The target is a phage-like protein from Bacillales: MKLVLRINGKPKTFTVSFVSGRMLRKTLEISKNTNFNNVTLEALDTLVEFVVELFEKQFTVDEFYDGIEADKLLQSVMDCIYQVTGKAAKALEPLSDPNA

The starting binder is an antibody Fv: VH: QVQLVQSGAEVKKPGASVKVSCKASGYTFEFYSHEWVRQAPRQGLEWMGEILPLLGYIRLNQKFKDRVTMTRDTSTSTVYMELSSLRSEDTAVYYCARGRYGLPDAYWGQGTLVTVSS VL: DIVMTQTPLSLSVTPGQPASISCRSSQSLETFAGFDSLYWYLHKPGQPPQLLIYEASKRASGVPDRFSGSGSGTDFTLKISRVEAEDVGVYYCMQGGVEPSTFGGGTKVEIK

In silico complex, binder last:
């Protein structure tokens, strides 16, 4: 998966190919503890910390908040969650379901 | 085997509500979004919205925002779509589908015909 | 809303001949995750829509290799290298990158 942030006035692309079982576990914890239809500031900070950890801390929370366009913040977090759950779903499903 | 089974056809009067169920089996229900798509007679396909059961996260077509409610029940692996204040132009076949990113994948329910007539 | 414009509105194709369907979006469909959020479906009467192509160019499981998708950004194409009788129906493109997800108007394919 990849993420583009504006760092020092320039776009920078970050990538990660490895998604750990810890990151899946954190996704499930977040699902239990977060109302995604009414995201509080505390919940938003938790989600951004999750993204930073998912990308192996290649950027900081402050760099994420400063580097992401405001209207793309929640979308990029949700895309990360979809990527983690998509990988987990593929691992649990037979190889005969390539559309998963 | 991936399967989505919808509730049966309904006939409603204008002003009423309808609630369509979609029961999922054969996959990790909570990890996929579930899309609702309808087709009125002699019309194209129209996306109504989606729900991701893991998060309870809902995205709706603004056209329906005031009239549609989407819910899920993880204990029964079932999603629901309720459309209120029905009008004759709401006569359509309503589909649920497994999906991601607001897009149905290969697995769809059989469709539920809702007829709105006075 | 993203407008999805399909052309042509209908096609009448001799069996065994190629067909090509265009889908144009009013803005780019590239998602933040790095793929184009464009799918192609075939809808036959009495059946649910059938997924043919996902992420602009990836063929769904069980879909014959005579179907191919191409394009990026705003311009996308579905090609059928040799149309068969079973390919009759209405083809839809769909985007999901920007809420609300929107379908194209459809392209009816008939055998002549």
């Amino acid at each position: 998966m990849k993420l583009v942030l504006r760092i020092n006035g320039k776009p920078k692309t970050f990538t990660v190919s490895f998604v750990s079982g810890r990151m899946l576990r954190k996704t499930l914890e977040i699902s239990k503890n977060t109302n995604f239809n009414n995201v509080t500031l505390e919940a938003l900070d938790t989600l951004v910390e999750f993204v930073v950890e998912l990308f192996e801390k290649q950027f900081t929370v402050d760099e994420f908040y400063d580097g992401i366009e405001a209207d793309k913040l929640l979308q990029s977090v949700m895309d990360c969650i979809y990527q983690v759950t998509g990988k987990a779903a593929k691992a649990l499903e037979p190889l005969s379901d390539p559309n998963a | 085997q991936v399967q989505l089974v919808q509730s049966g056809a309904e006939v409603k009067k204008p002003g009423a509500s309808v609630k369509v169920s979609c029961k999922a089996s054969g996959y990790t229900f909570e990890f996929y979004s579930h899309e609702w798509v309808r087709q009125a007679p002699r019309q194209g396909l129209e996306w109504m919205g989606e729900i991701l059961p893991l998060l309870g996260y809902i995205r709706l077509n603004q056209k329906f925002k005031d009239r549609v409610t989407m819910t899920r029940d993880t204990s029964t692996s079932t999603v629901y779509m309720e459309l209120s204040s029905l009008r004759s132009e709401d006569t359509a076949v309503y589909y649920c589908a497994r999906g991601r990113y607001g897009l149905p994948d290969a697995y769809w329910g059989q469709g539920t015909l809702v007829t709105v007539s006075s | 809303d993203i407008v999805m414009t399909q052309t042509p509105l209908s096609l009448s194709v001799t069996p065994g001949q190629p067909a090509s369907i265009s889908c144009r979006s009013s803005q780019s469909l590239e998602t933040f995750a790095g793929f184009d959020s464009l799918y192609w479906y075939l809808h036959k009467p009495g059946q649910p829509p059938q997924l043919l192509i996902y992420e602009a160019s990836k063929r769904a499981s069980g879909v014959p290799d005579r179907f191919s998708g191409s394009g990026s950004g705003t311009d996308f194409t579905l090609k059928i290298s040799r149309v068969e009788a079973e390919d009759v129906g209405v083809y839809y493109c769909m985007q999901g990158g920007v809420e609300p997800s929107t379908f194209g108007g459809g392209t009816k394919v008939e055998i002549k």

The site is mostly helical. The heavy chain covers a largely hydrophobic surface that includes target L28, F36, M78, I81, Y82 and A89, while the light chain reaches a strand at target L3. Binder residues are always marked heavy or light, and unmarked residues belong to the target. Numbering is sequential along each chain. All structures and binding effects here are computed, not measured.

Problem. Heavy Y57 in CDR-H2 rests against F36 and M78, and heavy R100 in CDR-H3 against Y82. What happens to predicted binding with heavy Y57F and heavy R100N?

Solution. It gets much weaker, so the starting design stays. The variant has no reliable pose, and neither substitution can be blamed separately.

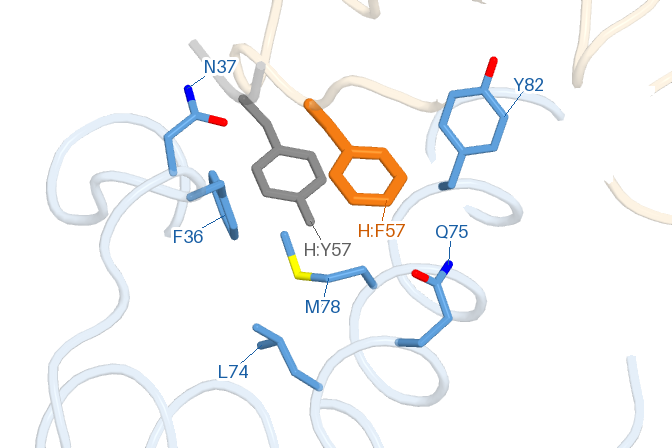
Heavy Y57F near F36, M78 and Y82, with the old side chain gray, the new one orange and target residues blue. Dashes in these pictures mark polar contacts in a single prediction; some don't hold up in repeat predictions, and the text doesn't count them.

Problem. In CDR-H2, heavy L52 contacts Y82, and heavy L54 contacts L28 and S31. Should heavy L52Y with heavy L54K be considered a gain-of-binding variant?

Solution. No, it is predicted to lose a great deal of binding, and no dependable pose emerges. A charge beside hydrophobic L28 may be costly, but the pair leaves the cause open.

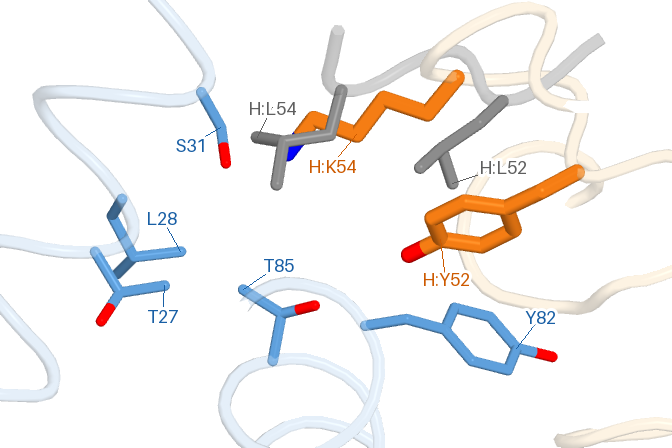
Heavy L52Y and heavy L54K near L28, S31 and Y82.

Problem. Light A33 in CDR-L1 only grazes D79. Is light A33F better, worse or the same as the best design so far?

Solution. About the same in predicted binding, so it is not kept. The ring reaches M1, D79 and Q83, but heavy T28 leaves L92 and heavy R100 leaves Y82, which may cancel the gain.

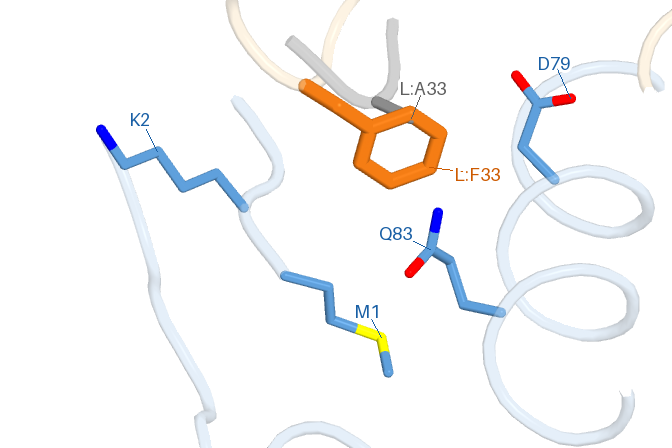
Light A33F near M1, D79 and Q83.

Problem. Heavy Y57 lies against F36 and M78. What happens to binding if we go with heavy Y57F alone?

Solution. Predicted binding gets weaker. The hydroxyl appears to matter in this design, but without a trustworthy pose the contacts cannot say why.

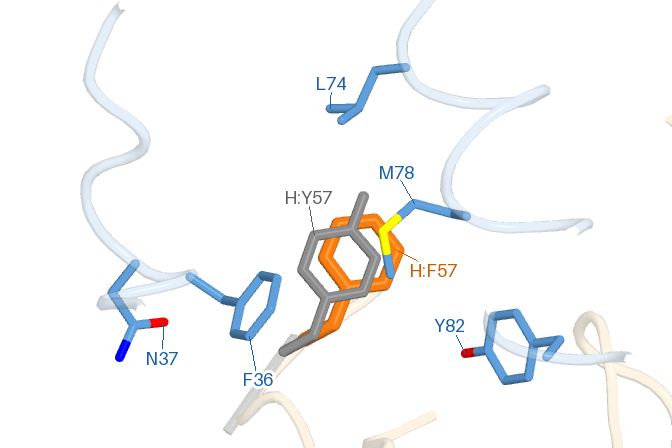
Heavy Y57F near F36, N37 and M78.

Problem. Heavy F31 in CDR-H1 nestles among L28, T85, A88 and A89. Does heavy F31H count as a gain of binding?

Solution. No, the predicted loss is large and the pose uncertain. The smaller, more polar histidine probably suits this mostly nonpolar patch poorly.

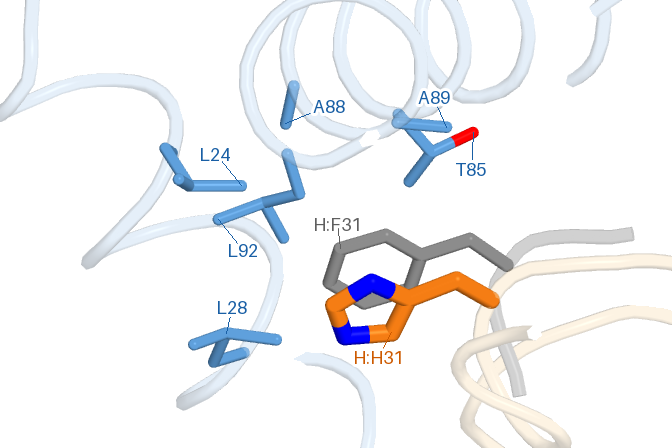
Heavy F31H, laid onto the earlier design's pose, near L28, T85, A88 and A89.

Problem. Light F32 touches L3, I68 and S76, while light A33 skims D79. Is light F32V with light A33F better, worse or the same for binding?

Solution. Better, by prediction, and it becomes the best design so far. Light V32 keeps L3 and I68 and forms a backbone-to-backbone hydrogen bond with V4. Light F33 settles against L3, S76, D79 and C80. Elsewhere, heavy F31 gains a backbone hydrogen bond to T85, while those from heavy G56 and heavy I58 to N37 disappear.

Since light A33F alone is neutral, the valine is needed for this gain. It may let the loop approach the strand and make room for the neighboring ring.

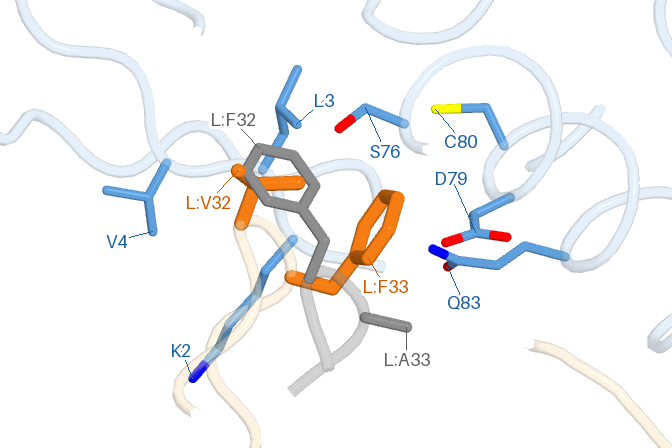
Light F32V and light A33F near L3, V4, S76, D79 and C80.

Problem. Heavy Y27 in CDR-H1 has only a faint contact with E93. What happens to binding with heavy Y27R?

Solution. Predicted binding is roughly unchanged, and the tyrosine stays. The arginine finds no lasting partner, suggesting that this position contributes little.

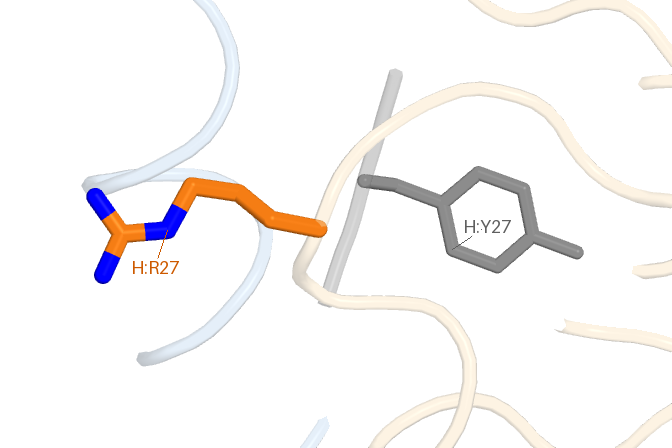
Heavy Y27R, with the old binder laid onto the new pose and no target residue close enough to draw.

Problem. Heavy L54 leans on L28 and S31. Should heavy L54T be considered a gain-of-binding variant?

Solution. No, it is predicted to lose binding. Threonine hardly reaches either residue, and the hydrogen bond from heavy F31 to T85 goes, although those to N37 return. Leucine's longer nonpolar side chain probably covers this spot better.

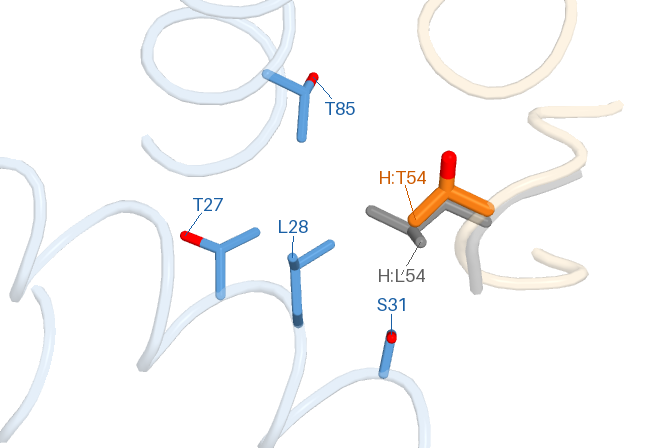
Heavy L54T near L28, S31 and T85.

Problem. Heavy L52 sits against Y82. Is heavy L52F better, worse or the same as the best design so far?

Solution. Better in predicted binding, and it is carried forward. Phenylalanine retains Y82 and adds T85, so the broader ring likely fills the space beside the helix more completely.

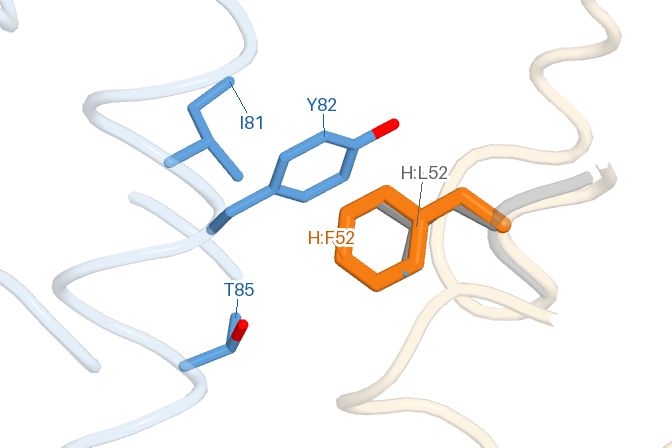
Heavy L52F near I81, Y82 and T85.

Problem. Heavy R100 also touches Y82. What happens to binding if we go with heavy R100T?

Solution. It is predicted to improve, making this the best design so far. Threonine has no persistent target contact, but heavy F52 gains M78, heavy L55 gains I30 and heavy Y27 gains E93, while heavy Y57 loses F36. The benefit seems indirect: removing a long, charged side chain may let nearby loops settle.

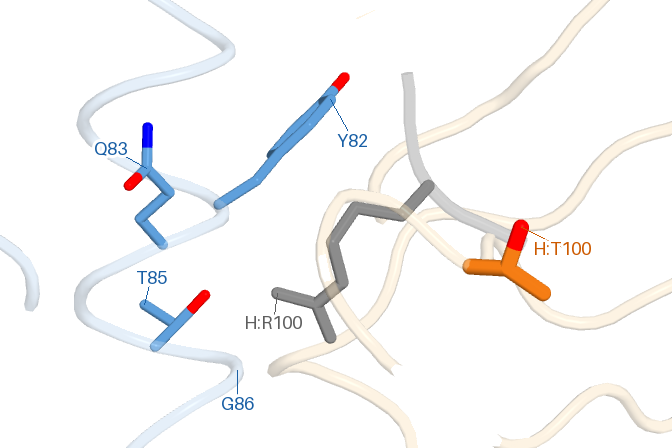
Heavy R100T near Y82, Q83, T85 and G86.

Problem. Heavy Y57 now contacts L74 and M78, and heavy Y101 in CDR-H3 contacts D79 and Q83. Is heavy Y57F with heavy Y101L a gain-of-binding variant?

Solution. No, the predicted effect is neutral, and neither substitution is kept. Both positions retain their partners, and heavy L101 adds Y82. Losing the hydroxyl of heavy Y57 has no evident cost here, so its value may depend on the surrounding design.

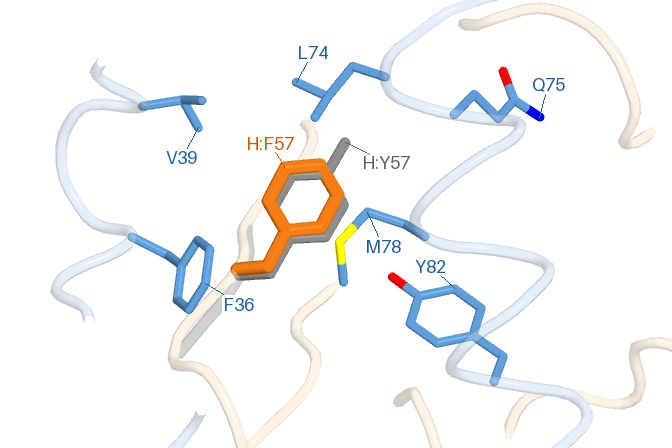
Heavy Y57F near L74, M78 and Y82.

Problem. Heavy Y32 in CDR-H1 rests on A89 and hydrogen-bonds to E93. Is heavy Y32N better, worse or the same for binding?

Solution. Worse, by prediction. Asparagine only brushes A89 and lacks the bond to E93, while heavy S33 and heavy E50 lose their contacts with Y82. It is probably too short to do both of tyrosine's jobs.

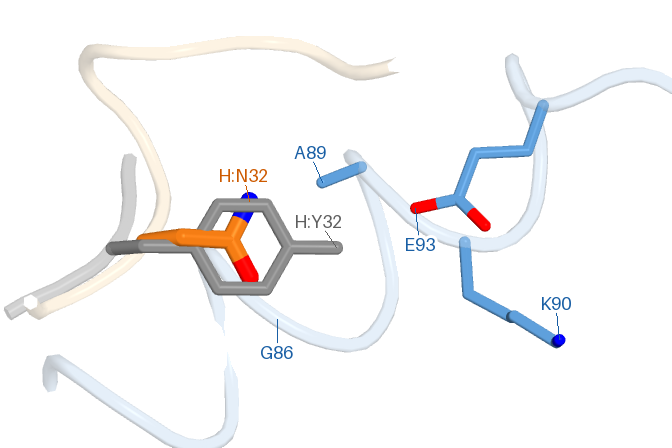
Heavy Y32N near A89, K90 and E93.

Problem. Heavy Y57 touches L74 and M78, while light E99 in CDR-L3 has no stable target contact. What happens to binding with heavy Y57F and light E99Y?

Solution. Predicted binding hardly moves, so the pair is set aside. Heavy F57 adds V39 and light Y99 meets L74 and Q75. However, heavy F52 and heavy L55 lose M78, and heavy R59 loses its hydrogen bond to Q75, perhaps an even trade.

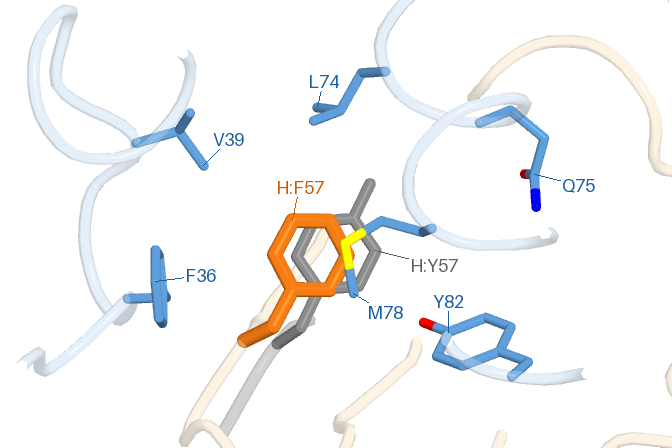
Heavy Y57F near V39, L74, Q75 and M78.

Problem. Heavy Y101 lies along D79 and Q83. Should heavy Y101L alone be considered a gain of binding?

Solution. No, it is predicted to be neutral, and the tyrosine remains. Leucine keeps both contacts and adds Y82, but heavy E50 loses its hydrogen bond to Y82. Packing here apparently does not require an aromatic ring.

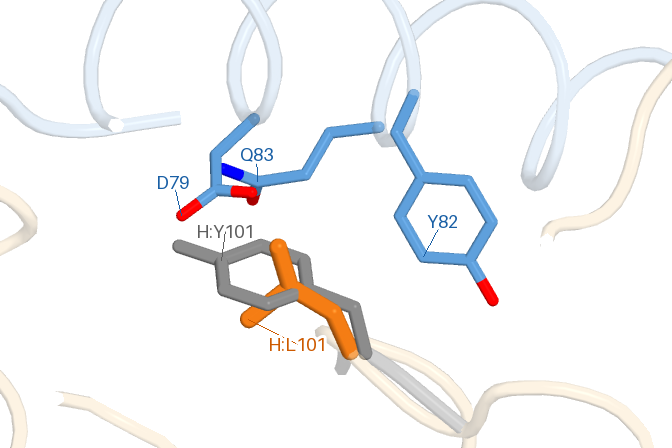
Heavy Y101L near D79, Y82 and Q83.

Problem. Light E99 has no regular partner on the target. Is light E99Y alone better, worse or the same as the best design so far?

Solution. About the same in predicted binding, and it is not adopted. Tyrosine contacts L74 and hydrogen-bonds to Q75, but heavy R59 lets go of Q75. One partner for that glutamine seems simply to replace another.

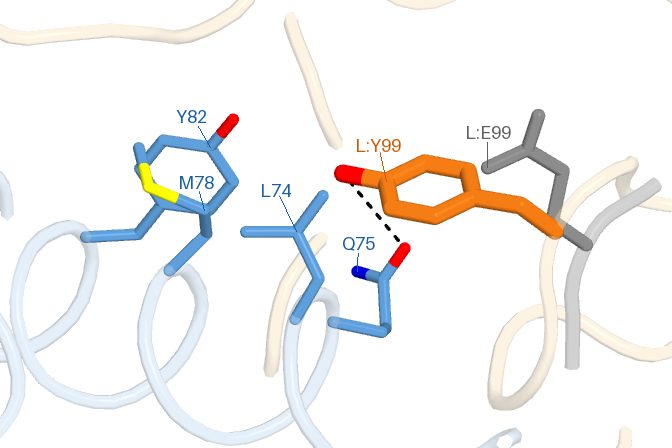
Light E99Y near L74, Q75 and M78.

Problem. Heavy L54 still covers L28 and S31. What happens to binding if we go with heavy L54Q?

Solution. Predicted binding gets weaker. Glutamine keeps S31 and hydrogen-bonds to the backbone of T27, but gives up L28, and heavy F52 loses M78 and T85. The new polar bond probably cannot repay the lost hydrophobic packing.

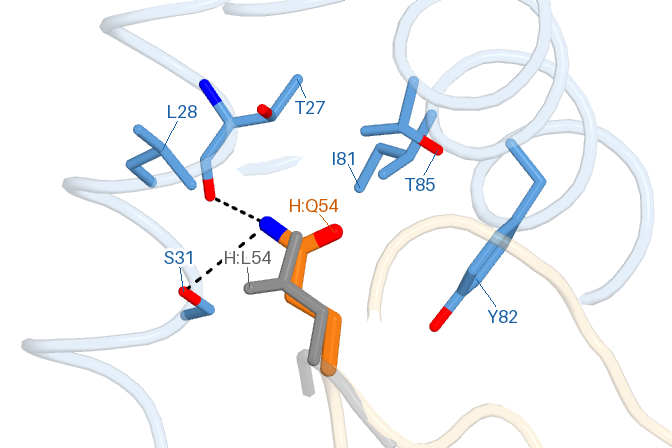
Heavy L54Q near T27, L28, S31 and T85.

The best design overall carries heavy L52F, heavy R100T, light F32V and light A33F. It is predicted to bind far better than the start, with a confidently modelled interface.

Its sequence is: VH: QVQLVQSGAEVKKPGASVKVSCKASGYTFEFYSHEWVRQAPRQGLEWMGEIFPLLGYIRLNQKFKDRVTMTRDTSTSTVYMELSSLRSEDTAVYYCARGTYGLPDAYWGQGTLVTVSS VL: DIVMTQTPLSLSVTPGQPASISCRSSQSLETVFGFDSLYWYLHKPGQPPQLLIYEASKRASGVPDRFSGSGSGTDFTLKISRVEAEDVGVYYCMQGGVEPSTFGGGTKVEIK

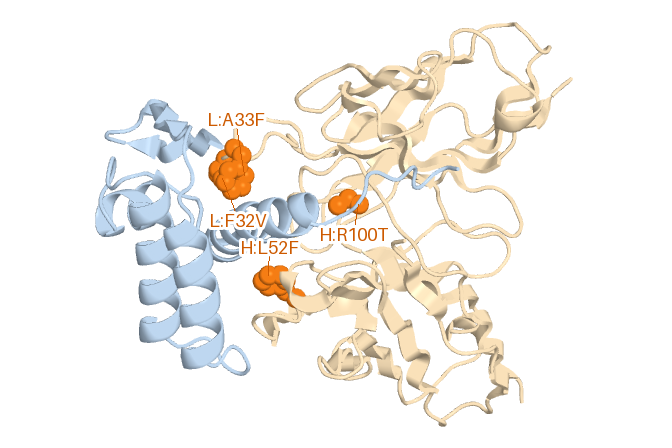
The final complex, with the target pale blue, the binder pale orange and side chains that differ from the start as orange spheres.

Against this target, the predictions favor hydrophobic coverage of the helices: phenylalanine at heavy 31 against L24, L28, T85 and A89, phenylalanine at heavy 52 against M78, I81, Y82 and T85, and leucine at heavy 54 against L28. They also favor tyrosine at heavy 32 to reach E93, threonine over arginine at heavy 100, and valine at light 32 beside phenylalanine at light 33, where the loop meets the target's strand.

Heavy L55 adds nonpolar packing, heavy E50 and heavy R59 hydrogen-bond to Y82 and Q75, and heavy R98 and heavy D105 form salt bridges with E93 and K90, although no variant tests these positions. Heavy 27, heavy 101 and light 99 tolerate the substitutions tried, while tyrosine is the safer choice at heavy 57. The predictions argue against shorter or more polar side chains at heavy 31, heavy 32 and heavy 54, and show little reward for new contacts that merely displace existing ones.